The target was an RNA polymerase sigma-70 region 4 domain-containing protein from Methanobrevibacter sp.

Target sequence: MEYRKILINSGLSVFEMSDLIDSWIFSERDRFLLKRILLDSISYEKVSEEIGLSVRQTKRAAIKGMKILLDHIET

Starting nanobody, numbered sequentially along the chain: QVQLVESGGGLVQPGGSLRLSCAASGFTFIVYSFNWYRQVPGQGLEWVTSIKVLGKTTYADSVKGRFTVSRDNPKSTVSLQMNSLKPEDTGVYYCMAQHLRFGEIQHWGQGTQVTVSS

All structures and effects on binding here are a prediction model's presumably reasonable guesses, and none was measured.

The first variant changed T to I at position 28 in CDR1 and K to R at position 56 in CDR2. Predicted binding was essentially unchanged. I28 rested against the target's N9, which threonine had only grazed, while neither side chain at position 56 made a lasting contact. The starting design remained the parent sequence.

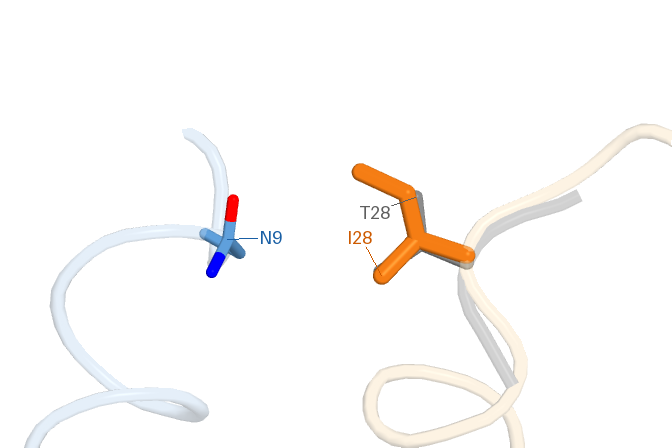
T to I at position 28 beside the target's N9, with the old side chain in gray, the new one in orange and target residues in blue. The close-ups each come from a single predicted structure, whose polar contacts are dashed; the text goes by what most predictions agree on, which may be fewer bonds.

The next variant paired K to G at position 52 in CDR2 with R to L at position 101 in CDR3, and it ranked far worse. K52 had lain against the target's E74 and hydrogen-bonded to the T75 backbone. R101 had formed a salt bridge with the target's E16, hydrogen-bonded to the backbone of S10 and G11, and packed against S10, L12 and I73. Neither replacement side chain can make such polar bonds, which may be why the model could no longer place the nanobody reliably.

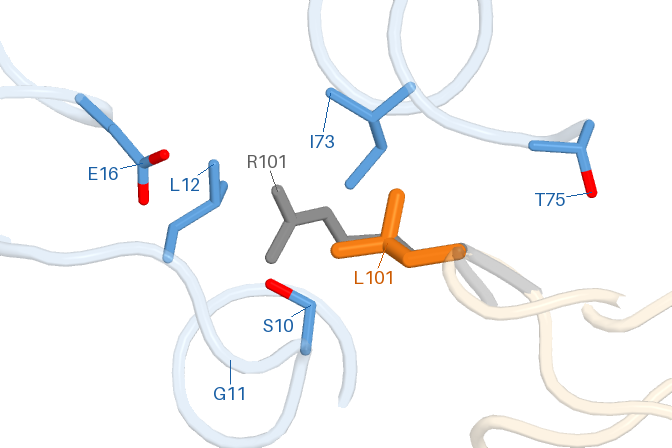
R to L at position 101, laid onto the parent's pose near the target's S10, G11, L12 and E16.

With L to G at position 100 and R to Q at position 101, predicted binding was much weaker. The binder's L100 had nestled against the target's S10, I73 and E74, with backbone hydrogen bonds to T75. Glycine removed that hydrophobic bulk, and glutamine lacks the charge for a salt bridge. No convincing pose emerged, and either loss could have contributed.

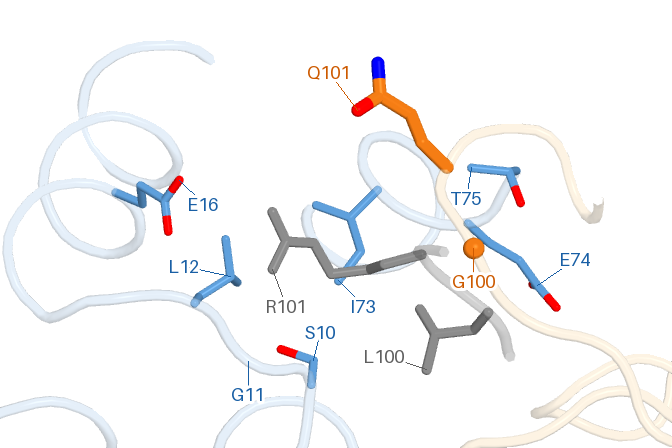
L to G at position 100 and R to Q at position 101, laid onto the parent's pose near the target's S10, E16, I73 and E74.

Changing S to Y at position 33 in CDR1 and L to I at position 54 in CDR2 reduced predicted binding. S33 had only brushed the target's E74, whereas L54 had packed against its Y3 and L70. Tyrosine needs far more room than serine, and isoleucine branches closer to the backbone than leucine. Either might have spoiled the fit, but the pose was too uncertain to tell.

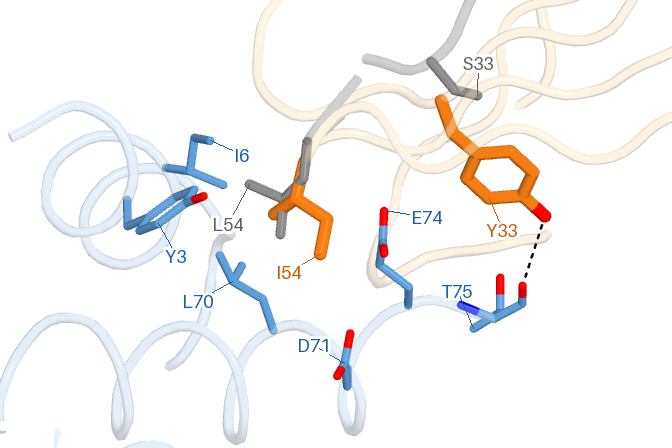
S to Y at position 33 and L to I at position 54, with the target's Y3, L70 and E74.

Next came L to F at position 100 and R to V at position 101. This variant ranked better and became the parent sequence. F100 kept leucine's packing against the target's S10, I73 and E74 and also reached I6 and L70, although the backbone bonds to T75 disappeared. V101 touched only S10, giving up arginine's salt bridge and hydrogen bonds, and the binder's F102 settled against the target's G11. Broader hydrophobic packing plausibly outweighed the polar losses, though neither mutation was tested alone. Arginine at position 101 was evidently dispensable in this setting.

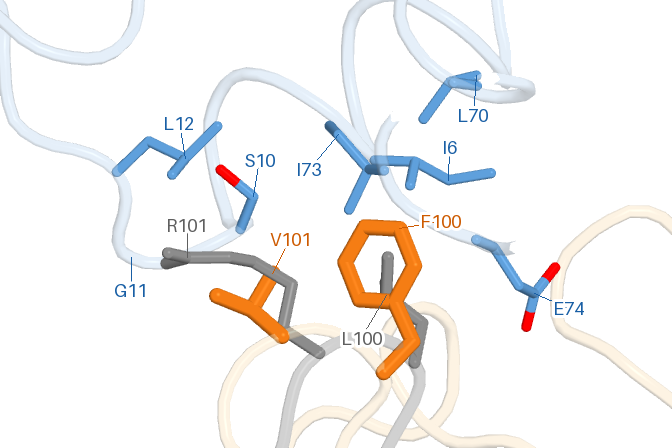
L to F at position 100 and R to V at position 101, with the target's I6, S10, L70, I73 and E74.

G to E at position 55 in CDR2, together with G to R at position 103 in CDR3, improved predicted binding, and both were carried forward. Neither glycine had held a steady contact. R103 now hydrogen-bonded to the backbone of the target's I73, and the binder's L54 gained a backbone hydrogen bond to the target's E74. E55 sat near the target's E2, a pairing of negative charges that would normally be unfavorable. The new bonds may explain the gain, and replacing flexible glycines may also have steadied the loops.

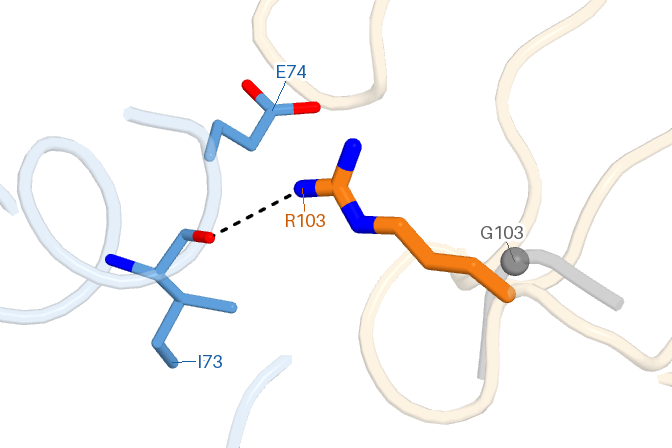
G to R at position 103, beside the target's I73 and E74.

A variant with I to V at position 30 and V to T at position 31, both in CDR1, ranked far worse. Position 30 still packed against the target's K5 and I6, and position 31 against I6 and N9, so the contacts did not explain the drop. One possibility is that a shorter side chain and a more polar one covered the hydrophobic I6 less well.

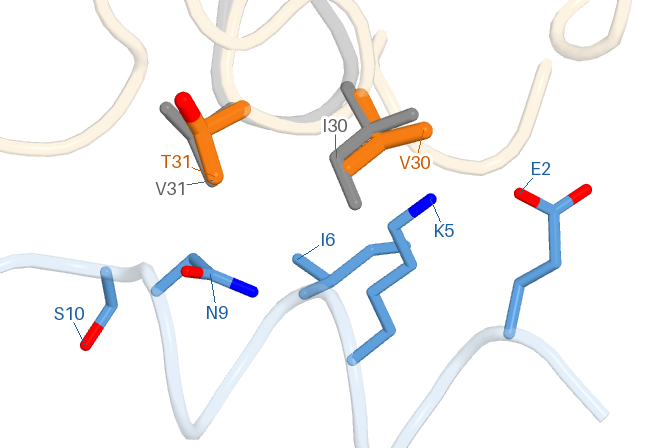
I to V at position 30 and V to T at position 31, with the target's K5, I6 and N9.

When H to Y at position 99 was combined with F to L at position 102 in CDR3, predicted binding fell sharply. Y99 hydrogen-bonded to the backbone of the target's S10, which histidine had scarcely reached. However, L102 lost phenylalanine's contact with the target's G11, and the backbone bond from the binder's L54 to E74 vanished. Glycine leaves the backbone exposed, so a flat ring may suit that spot better than leucine does.

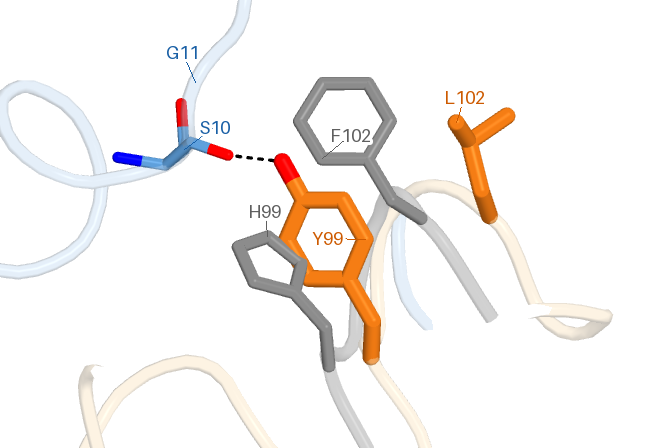
H to Y at position 99 and F to L at position 102, near the target's S10 and G11.

The mutations L to W at position 54 and F to Q at position 100 made predicted binding far weaker. The model found no dependable pose. Tryptophan may have been too large for leucine's place against the target's Y3 and L70, while polar glutamine was probably a poor substitute for the ring that had spanned I6, L70 and I73.

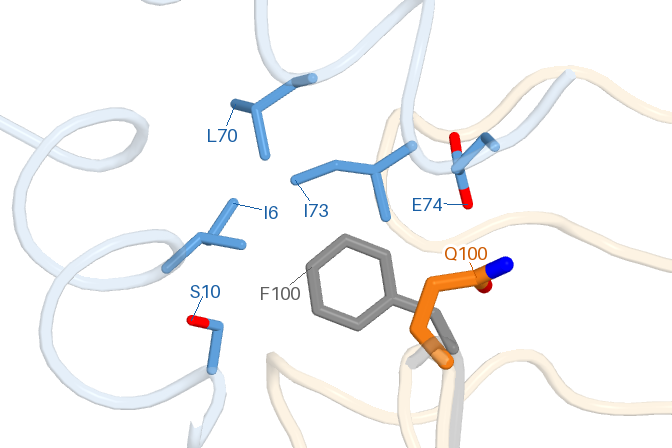
F to Q at position 100, laid onto the parent's pose among the target's I6, S10, L70, I73 and E74.

Another variant carried I to G at position 30 and F to L at position 102. It ranked far below the parent sequence, and its placement was uncertain. Glycine had no side chain to cover the target's K5 and I6, and leucine again replaced the ring that had lain on G11. Both positions had now appeared in repeated large drops, though always alongside another mutation.

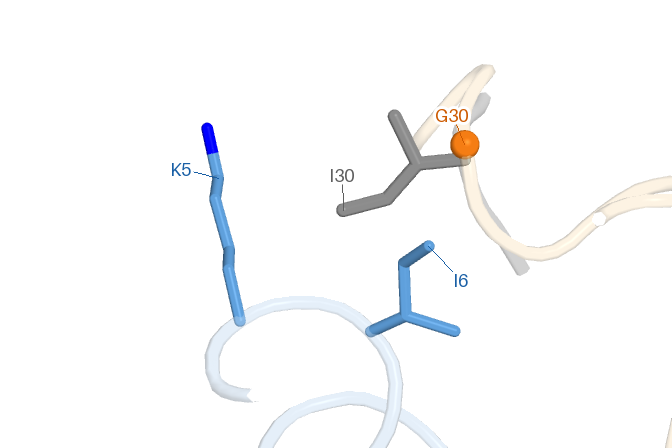
I to G at position 30, beside the target's K5 and I6.

K to I at position 52 and F to K at position 100 greatly reduced predicted binding. The binder's K52 had rested on the target's E74, where a positive side chain is a natural partner, and isoleucine removed that charge. Lysine at position 100 brought a charge to the largely hydrophobic patch that phenylalanine had covered. Either could account for the lack of a reliable pose.

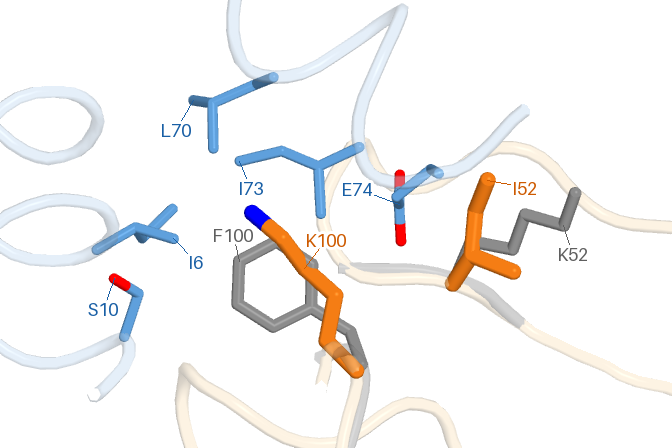
K to I at position 52 and F to K at position 100, laid onto the parent's pose near the target's I6, L70, I73 and E74.

The variant with V to L at position 31 and V to I at position 101 ranked much worse. In the parent sequence, V31 packed against the target's I6 and N9, and V101 by now leaned on L12. Each mutation added just one carbon and stayed hydrophobic, yet the model could not settle on a pose. Space may be tight at one or both sites.

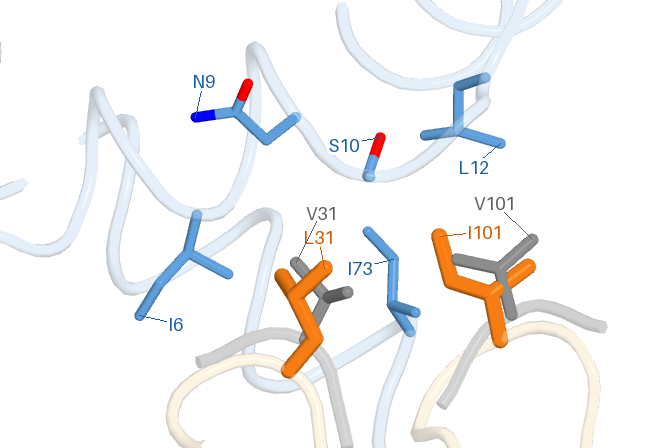
V to L at position 31 and V to I at position 101, with the target's I6, N9 and L12.

For F to L at position 100 with V to L at position 101, predicted binding was far weaker. L100 held on to the target's I73 and E74 but lost I6, S10 and L70, while L101 touched G11 as well as L12. Hydrogen bonds also disappeared between the binder's framework N73 and the target's E2, and between the binder's R103 and the target's I73 backbone. The shrunken footprint suggested that phenylalanine's reach mattered in addition to its hydrophobicity.

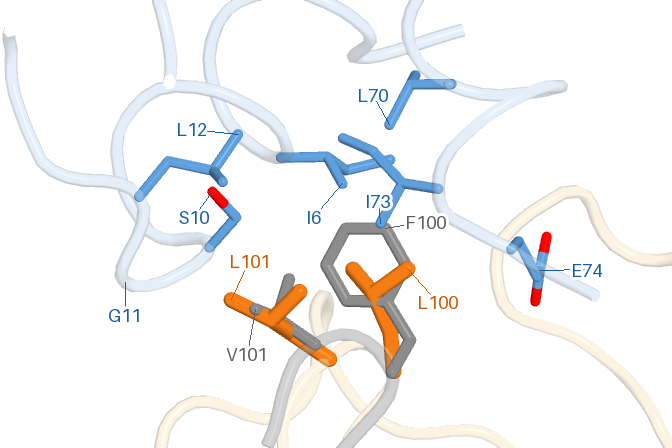
F to L at position 100 and V to L at position 101, with the target's I6, G11, L12, L70 and I73.

Combining T to L at position 28 with V to N at position 53 in CDR2 gave a far worse ranking. In this parent, T28 packed against the target's N9, and V53 packed against I6 while its backbone hydrogen-bonded to E74. Asparagine could in principle keep a backbone bond, but its amide seems ill suited to I6. With no trustworthy pose, leucine's part remained unclear.

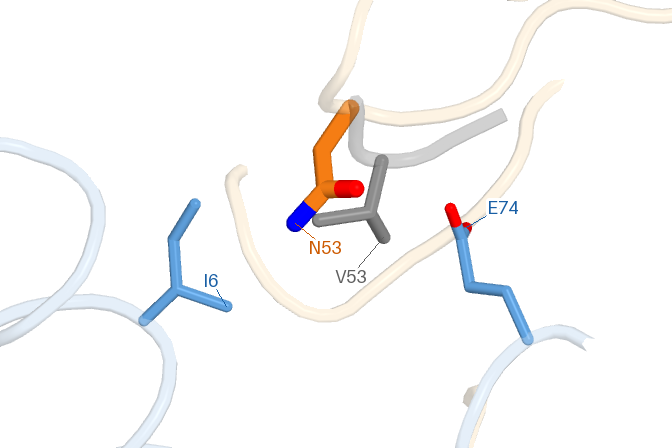
V to N at position 53, laid onto the parent's pose beside the target's I6 and E74.

L to I at position 54 and F to G at position 100 weakened predicted binding severely. Glycine removed the ring that had linked the target's I6 to L70 and I73, and isoleucine reshaped the side chain facing Y3 and L70. The pose was again unresolved. Losing the ring seemed the more drastic change, although isoleucine at position 54 had also featured in an earlier decline.

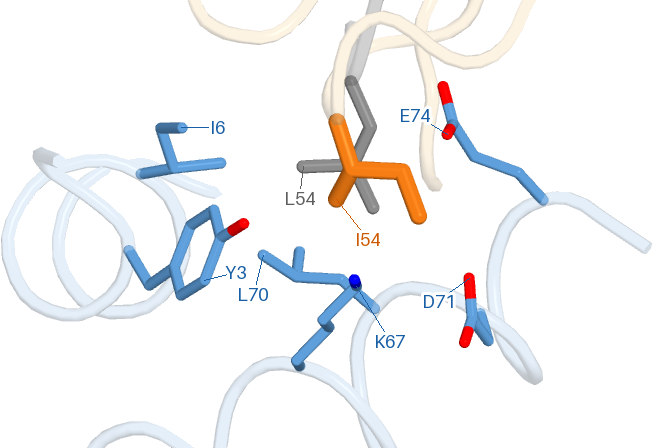
L to I at position 54, near the target's Y3, L70 and E74.

T to I at position 28 and K to R at position 56 were then tried on the current parent sequence. Predicted binding was stronger, and both mutations were kept. I28 packed against the target's N9, as threonine had. R56 formed a salt bridge with the target's D71 despite the positive K67 nearby, whereas lysine had made no lasting contact. That bridge is a plausible source of the gain. The same pair had made no real difference in the starting design, so the intervening mutations may have positioned CDR2 to reach D71.

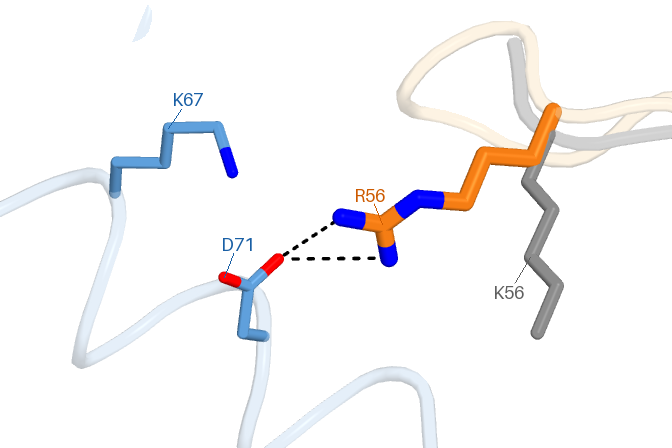
K to R at position 56, with the target's K67 and D71.

This variant was the best overall. It carried I28, E55, R56, F100, V101 and R103, had a confidently predicted interface, and ranked far better than the starting design.

Final sequence: QVQLVESGGGLVQPGGSLRLSCAASGFIFIVYSFNWYRQVPGQGLEWVTSIKVLERTTYADSVKGRFTVSRDNPKSTVSLQMNSLKPEDTGVYYCMAQHFVFREIQHWGQGTQVTVSS

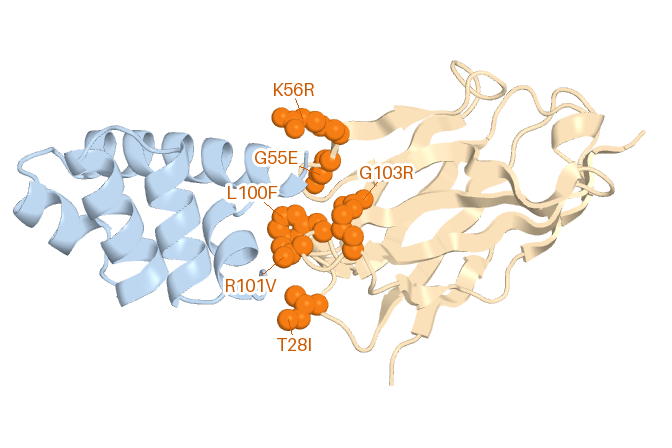
The final complex, with the target in pale blue, the nanobody in pale orange and side chains that differ from the start as orange spheres.

Against this target, the predictions favor closely fitted hydrophobic side chains on the helical surface around I6, L70 and I73. The binder's F100 spans that patch, I30, V31 and V53 cover the target's I6, and L54 meets Y3 and L70. Toward the edges, the binder's I28 rests on N9, while a compact V101 and an aromatic F102 lie along the target's loop at S10 and G11.

The favored polar partners face the target's acidic residues: the binder's K52 beside E74, backbone hydrogen bonds from positions 53 and 54 to E74, and R56 paired with D71. R103 arrived with an improvement, but its hydrogen bond was not evident in the final interface.

Because mutations came in pairs, individual preferences remain inferences. Still, the predictions argue against small, polar or charged residues at position 100, polar ones at 31 or 53, shortening I30, and removing the ring at 102 or the charge at 52. Even modest changes of size or branching at 31, 54 and the valine at 101 accompanied weaker predicted binding, so shape appears to matter as well as hydrophobicity.